Substitutions in a minibinder against a tripartite tricarboxylate transporter substrate binding protein

A surface that mixes hydrophobic and polar side chains sets a binder the problem of covering the former without leaving the latter short of hydrogen bonds. The site considered here, on a tripartite tricarboxylate transporter substrate binding protein from Pseudomonadota, presents leucine, methionine and isoleucine on a helix, with asparagines, serines and alanines nearby. All structures and binding outcomes below are computed, and none has been measured.

Target sequence: MKRRTLLASLAVGSAVSGMASAEAAYPARPIRMISPFPPGGGTDLLARALCTRLSEANSWTMVVENRAGANGTIGLAEAARADASGYDIVLGQQDNMILAPLLTKVAFDPLRDFTPIAFAATTPLLLLSSANSPYRSFEDLAKAARAAPDRLTFGSSGSGSNSHVVSELLARRAGVRMQHVPYRGSNPALMDLIGGHVSAIGASIASAMSAIQSAAVRPLAVTGARRNPSLPAVPTLVELGYDVQITNWWGVLGPAGVPQPVVERLNQAVNVQLGRPDLARTLNDQGIEPAPTSAAAFASMLRKEAETWKSIVAEIGLRLD

Starting 63-residue minibinder: MNFVHFAPSDDKKRYYLMYLHGGVLGVIAYEVDDEERRRLIYELAERARRGEISIDEALRLLS

Modelled complex:
């Protein structure tokens, strides 16, 4: 065998051999994790934290590739079209897996075109006002919005985002009407809130923490069943009498048809890492709660989420295309 | 690139220095009646905007 052929075999061999025997020797080559958002956001941080831990614990090679655009739907569409061998996976989020298909045209079906592998984590939505505003509580905001319909504004991280849809639902449940202002992410929404250009915003705890600590903004309420440990004085919407418990979430998915032994191997490996206290502390500092489940429980949750959010979107009458 | 922006409180008794650090918005608040600190924050923010110091160095000098 020529020396050049041998070197090429050493460099390429693991990638090629994985095509023929993925189930028997999984993983036999690098696994690509598609991160459907730009570097540095919560989705990208979680994807990189998981992949680093999976690589270290199992001697795997994991590669995170960012495929941003259209609130993560470009990256999801690419993942849906990849080979169902388990070597192309995506970190999906409620915004792009559930909300986007209900609100606009996307190039995939979230239930038909994916294999649910592992539920990973949840994060609550935080409702904020400016420290300069008269709104010291959610009830202050709601009372002002009732007195002047369509005069108060709320900002989101973008049209069709979790912060947009959940805030619309909350406004409906509170019997108020506010004008939505879409931003390109949480940072510009926070800057405008601090500057007094929007009455309230919805954002993640991680994105808002510096503004909260500097007392530039007030946390009014948080979604979810329980208060967040990093903000123990901030009530849940349920405590305030509003039936809005919805949190955002992340999950690992593959293309439809990933073999069940591969699904189980990945699910088990991810869940081991999600159970580690050191990862939990890192994620908790960002307002992210690890939530390991079986692949079957994740699949069931996706079906239930699709039904629940279909009803919510119909209730609020929201459409983006 | 170092993004730096100022926003006053409505009563103009506080100012908020806003910057991007690791893709996340950082916020420092200071009181208007602290002229020395206000001058220092403005100077360090201008030097960071011009690329003369890093955001991390500016933050250390403000602490």
């Amino acid at each position: 065998m020529k020396r050049r052929t041998l070197l090429a075999s050493l460099a390429v061999g693991s990638a090629v051999s994985g095509m023929a025997s993925a189930e028997a020797a999984y993983p036999a080559r690098p696994i690509r994790m598609i991160s459907p958002f730009p570097p540095g956001g919560g989705t990208d941080l979680l994807a990189r934290a998981l992949c680093t831990r999976l690589s270290e614990a199992n001697s795997w090679t994991m590669v995170v590739e960012n495929r941003a655009g259209a609130n993560g739907t470009i990256g999801l569409a690419e993942a849906a079209r990849a080979d169902a061998s388990g070597y192309d996976i995506v970190l999906g989020q409620q915004d792009n897996m559930i909300l986007a298909p209900l609100l606009t045209k996307v190039a995939f079906d979230p239930l038909r075109d994916f294999t649910p592998i592992a539920f990973a984590a949840t994060t609550p939505l935080l409702l904020l006002s400016s420290a300069n505003s008269p709104y010291r509580s959610f009830e202050d905001l709601a009372k002002a919005a009732r007195a002047a319909p369509d005069r108060l504004t709320f900002g989101s991280s973008g049209s069709g985002s979790n912060s947009h849809v959940v805030s619309e639902l909350l406004a409906r449940r509170a019997g108020v009407r506010m004008q939505h202002v879409p931003y390109r992410g949480s940072n510009p929404a926070l800057m405008d809130l601090i500057g007094g250009h929007v009455s309230a915003i919805g954002a993640s705890i991680a994105s808002a923490m510096s503004a909260i600590q500097s007392a530039a903004v007030r946390p009014l309420a948080v979604t979810g069943a329980r208060r967040n440990p990093s903000l123990p004085a901030v009530p849940t919407l349920v405590e305030l009498g509003y039936d809005v418990q919805i949190t955002n979430w992340w999950g690992v998915l593959g293309p439809a048809g990933v073999p069940q032994p591969v699904v189980e191997r990945l699910n088990q490996a991810v869940n081991v890492q999600l159970g580690r206290p050191d990862l939990a502390r890192t994620l908790n500092d960002q307002g992210i709660e690890p939530a390991p489940t079986s692949a079957a429980a994740f699949a069931s949750m996706l079906r239930k989420e699709a039904e629940t959010w279909k009803s919510i979107v119909a209730e609020i009458g929201l459409r983006l295309d | 690139m170092n993004f730096v922006h100022f926003a006053p409180s409505d009563d103009k008794k506080r100012y908020y220095l806003m910057y991007l650090h690791g893709g996340v918005l950082g916020v420092i608040a200071y009181e208007v009646d602290d002229e020395e600190r206000r001058r220092l924050i403005y100077e360090l923010a201008e030097r960071a905007r011009r690329g003369e110091i890093s955001i991390d160095e500016a933050l250390r000098l403000l602490s």

In the starting model, binder residues Y16, M18 and L20 on the second strand lie against the target helix bearing N187, M191 and I194. On the third strand, binder L25 and V27 combine packing with backbone hydrogen bonds, L25 to target N187 and V27 to target S210 and S214. Each variant is made from, and compared with, the best design so far, called the parent sequence.

With A29L, the binder is predicted to grip the target far worse. Binder A29, on the third strand, only grazes target S214, and the leucine variant has no reliable bound model. A bulky, branched side chain may not fit where this strand approaches the target.

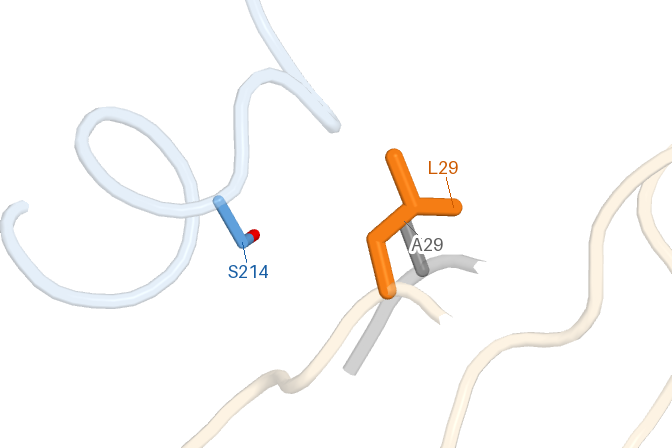
A29L beside target S214, with the old side chain in gray, the new one in orange and the target residue in blue. Throughout, dashed lines are the polar contacts of just the one model drawn; a bond that most other predictions lack is treated as absent in the text.

As long as Y16P is included, the binder is expected to fall far short of the parent sequence. Binder Y16 rests against target I194 and A216, whereas the proline variant cannot be placed with confidence. Proline both removes the aromatic ring and lacks the backbone NH used in strand pairing, so the damage may extend to the fold.

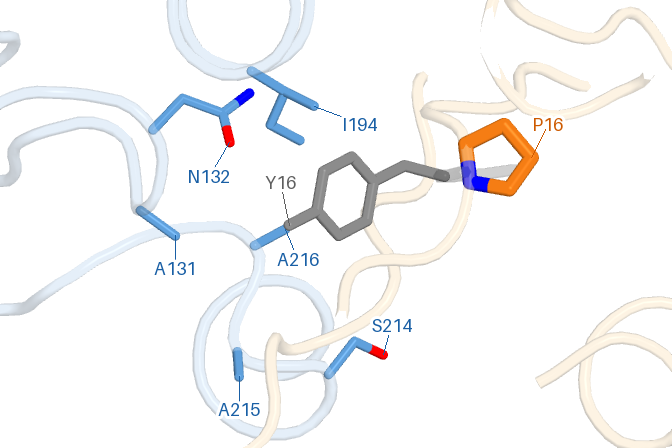
Y16P, laid onto the parent's pose, with target residues including I194 and A216.

The A7L variant, modelled in complex with the target, appears to be a weaker binder. Binder A7, on the first strand, lightly contacts target I194 and G195, and with leucine the binding arrangement becomes uncertain. The space facing this helix probably suits little more than a methyl group.

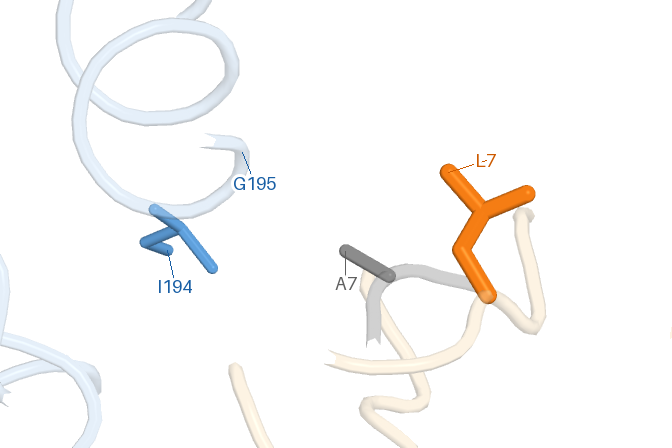
A7L near target I194 and G195.

The paired substitutions F3I and R14A loosen the binder's predicted hold on the target. In the parent, binder loop residue F3 leans on target M191, while R14 on the second strand brushes target S214 and A215. The variant gives no dependable complex, and the loss cannot be assigned to either substitution alone.

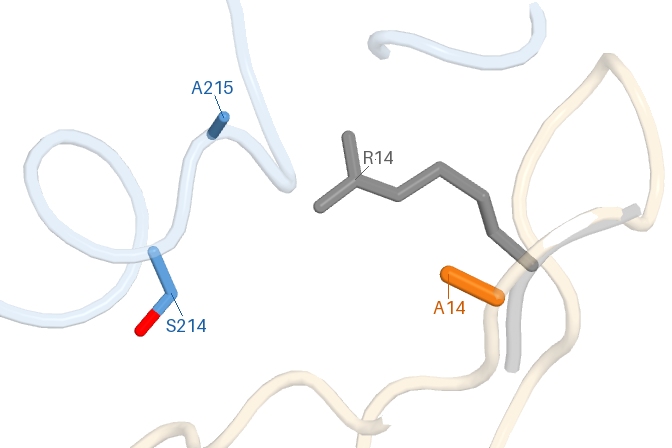
R14A near target S214 and A215.

No effect on affinity is expected from M18L. Binder M18 contacts target M191 and I194; leucine keeps only I194, while binder R14 gains a hydrogen bond to the backbone of target S214. Another hydrophobic side chain of similar size seems adequate here, and the parent sequence is retained.

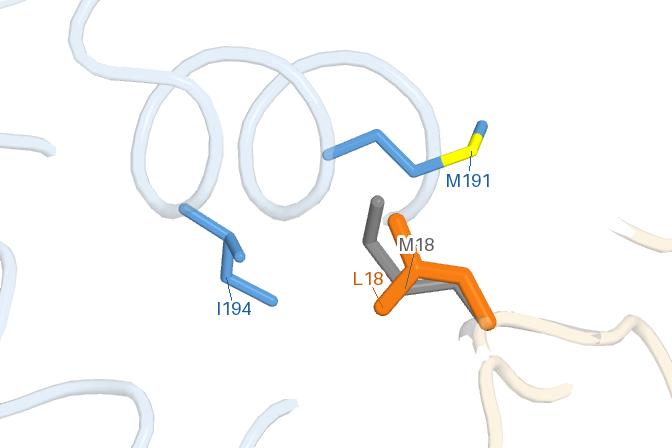
M18L with target M191 and I194.

Upon Y16F, the complex is predicted to form about as readily as before. Phenylalanine preserves the contacts with target I194 and A216 and adds A215, although binder V27 loses its backbone hydrogen bond to target S214. This suggests that the tyrosine hydroxyl is dispensable, but the substitution is not carried forward.

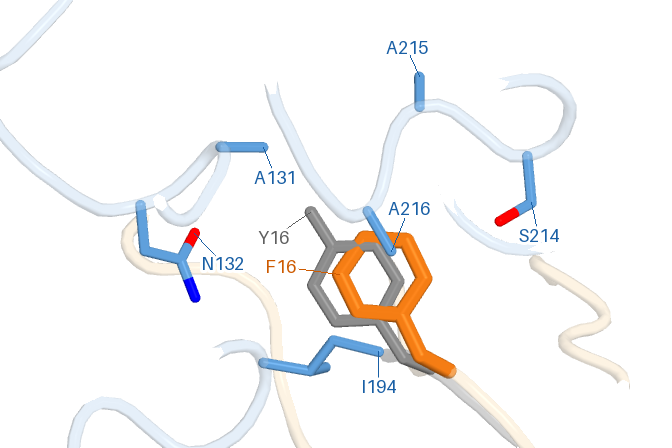
Y16F among target residues including I194, A215 and A216.

With L20H and A29H together, the modelled binder grips the target less well. In the parent, binder L20 lies against target N187 and A29 sits at the edge of target S214; the variant's placement is unresolved. Histidine makes the first position more polar and the second much larger. Crowding at position 29 would agree with A29L, though the effects are not separated here.

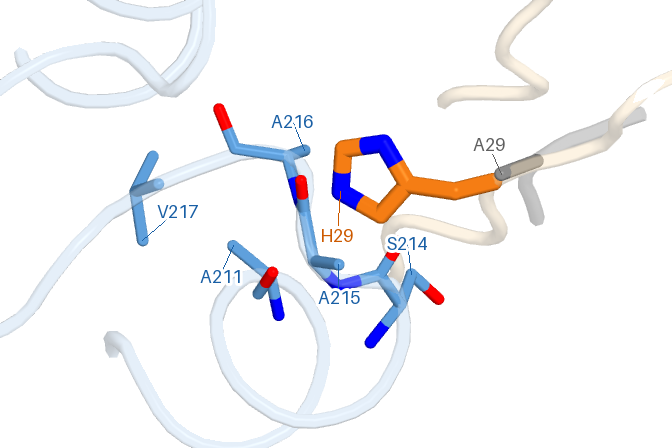
A29H, superimposed on the parent's pose, with target A211, S214, A215, A216 and V217.

When it carries P8L and G23L, the binder is expected to underperform the parent sequence by a wide margin. Binder P8, on the first strand, skims target N132, and loop residue G23 hydrogen bonds through its backbone to target N187. No trustworthy complex emerges for the variant. Proline and glycine both have unusual backbone preferences, so either replacement could reshape the chain near these asparagines.

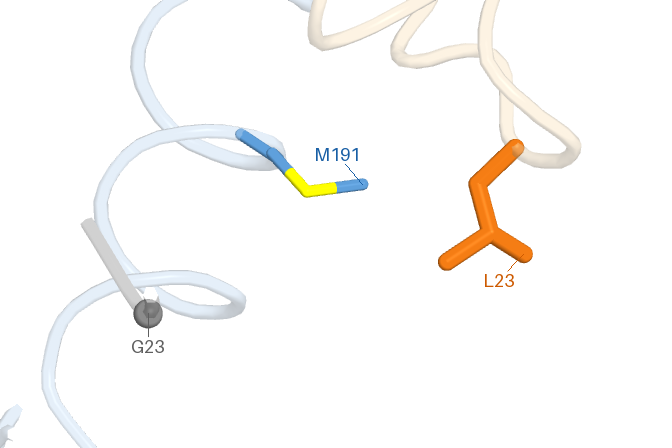
G23L, laid onto the parent's pose, with target M191.

Modelled with the target, the D10N variant appears to be a stronger binder. This binder loop position touches target N132 and makes a backbone hydrogen bond to it both before and after, so the contacts do not explain the gain. A neutral amide may be easier to shield from water than a carboxylate. D10N enters the parent sequence.

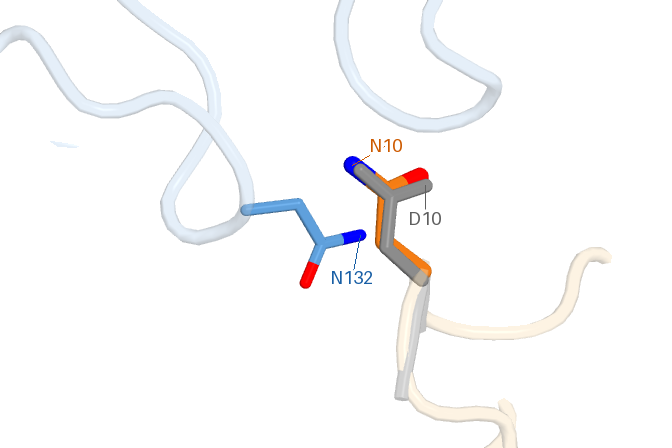
D10N beside target N132.

Combining S9A with L20F makes the computed hold on the target much looser. Binder loop position 9 stays in marginal contact with target N132, and F20 reaches target M191 as well as N187. Elsewhere, binder R14 gains a hydrogen bond to the backbone of target A215, but N10 loses its backbone hydrogen bond to target N132. That loss may outweigh the added contacts, although either substitution could be responsible.

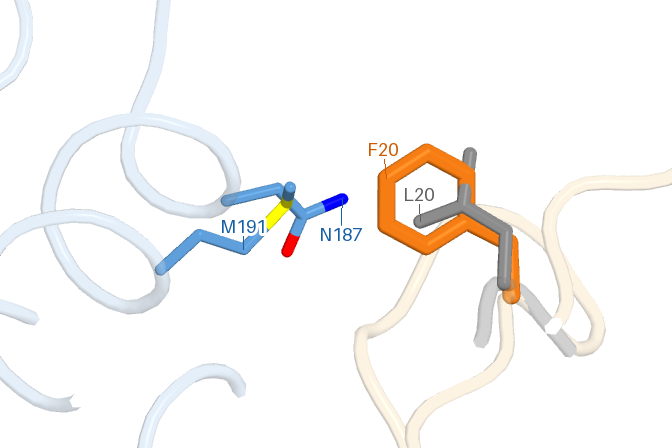
L20F with target N187 and M191.

The predicted effect of G26S on affinity is strongly detrimental. Binder G26 lies between L25 and V27 on the third strand, just touching target S210, and the serine variant has no well-defined bound position. Even a small side chain may prevent the close approach that the neighbouring backbone hydrogen bonds require.

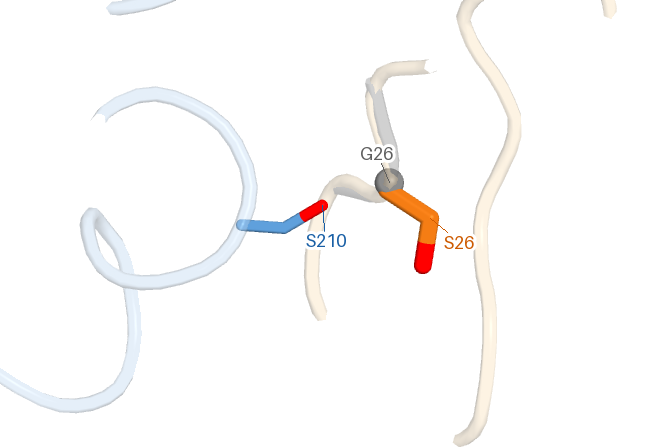
G26S beside target S210.

Upon N10K and V24E, the complex is expected to form far less readily. In the parent, binder N10 engages target N132, while V24 on the third strand has only glancing contact with target N187, A206 and S207. The variant cannot be positioned reliably. Either new charge might be costly to bury, and the pair does not reveal which matters.

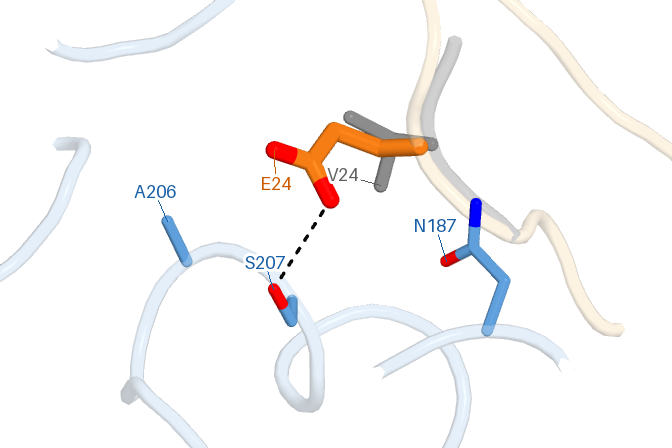
V24E near target N187, A206 and S207.

With F6V and L61R, the binder is predicted to grip the target better. Neither binder position, on the first strand and second helix respectively, contacts the target consistently before or after, and binder L25 loses its contact with target M191. The interface therefore offers no explanation, and an indirect effect through the binder's fold is only a possibility. Both substitutions join the parent sequence.

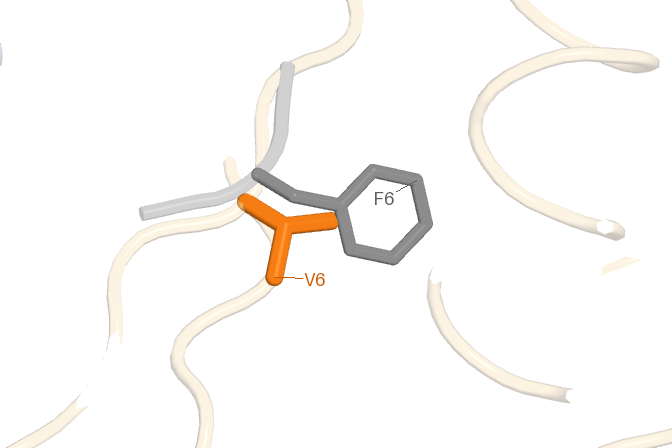
F6V, with no target residue close enough to be drawn.

With V24K included, the binder is expected to track the parent sequence closely. Lysine, like valine, grazes target N187, and it also just reaches target Q286. Contact with target M191 shifts from binder F3 and H5 to L20 and L25. Position 24 seems peripheral enough to accept a flexible, positive side chain, but the parent keeps valine.

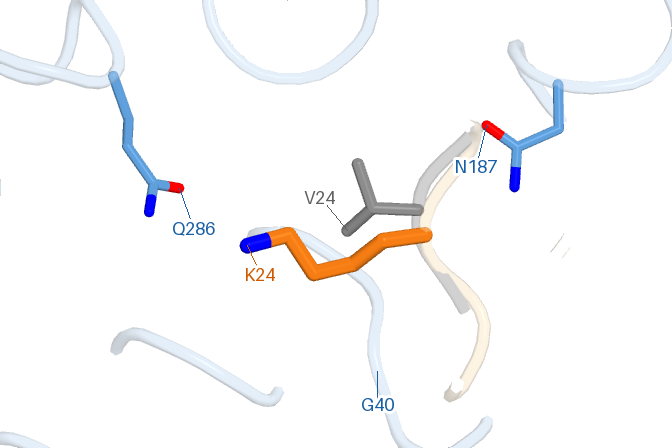
V24K with target G40, N187 and Q286.

The M18I variant seems no different as a binder in the modelled complex. Isoleucine maintains contact with target M191 and I194. Binder L25 regains target M191, while binder Y16 loses target I194 and binder L20 loses target N187. As with leucine, the exact shape of this hydrophobic side chain appears to matter little, and methionine stays.

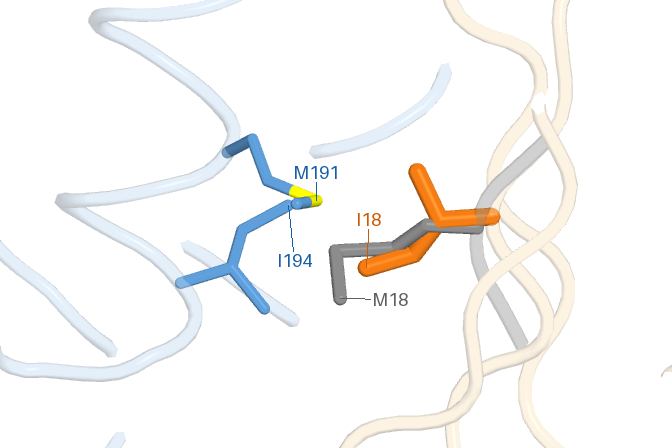
M18I with target M191 and I194.

The substitution F3E tightens the binder's predicted hold on the target. In this binder loop, phenylalanine lies against target M191, whereas glutamate scarcely reaches it. Meanwhile, binder A7 settles against target I194 and binder L25 recovers target M191. Replacing the ring with a water-seeking side chain may let the strands sit closer to the helix. F3E is carried forward.

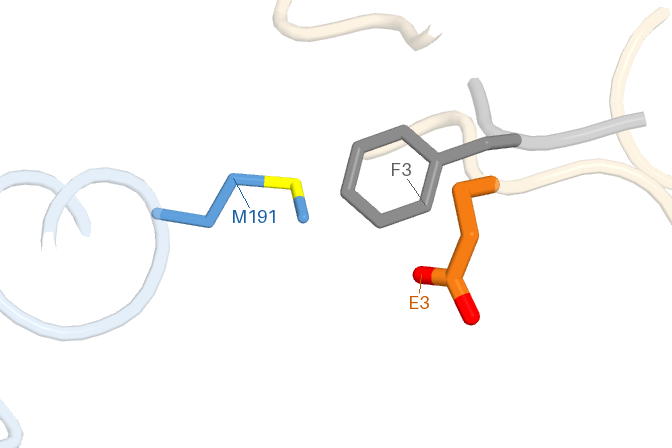
F3E beside target M191.

The best design overall combines F3E, F6V, D10N and L61R. It is predicted to bind far better than the starting design, and its interface is modelled with confidence.

Final sequence: MNEVHVAPSNDKKRYYLMYLHGGVLGVIAYEVDDEERRRLIYELAERARRGEISIDEALRRLS

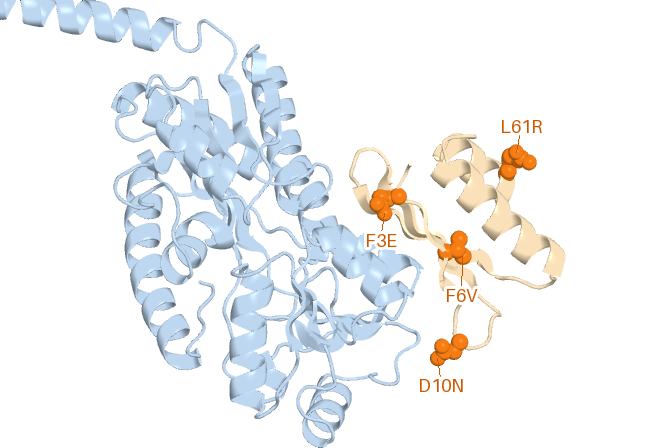
The whole final complex, with the target in pale blue, the binder in pale orange and side chains that differ from the start as orange spheres.

For this target, the predictions favor a closely fitting sheet with a hydrophobic face and hydrogen bonds supplied largely by the binder's backbone. Binder A7, Y16, M18, L25 and V27 together cover target L190, M191 and I194, with Y16 also reaching target A216 and V27 reaching target S210, A211 and S214. Position 16 accepts tyrosine or phenylalanine, and position 18 accepts methionine, leucine or isoleucine; the aliphatic L25 and V27 are not varied. The backbones of binder P8 and N10 bond to target N132, that of G23 to target N187, and that of V27 to target S210. Binder L20 also rests on target N187. At position 10 the models prefer asparagine to aspartate, and in the final complex it also bonds to the backbone of target N132.

The predictions further favor alanine at binder positions 7 and 29, glycine at 26, and glutamate over phenylalanine at 3, with V6 and R61 supported only as a pair. They argue against added bulk at 7, 26 or 29 and against proline at 16. Replacing P8, L20 or G23, or introducing lysine at 10 or glutamate at 24, also calls for caution, although the predicted losses there come only from paired substitutions.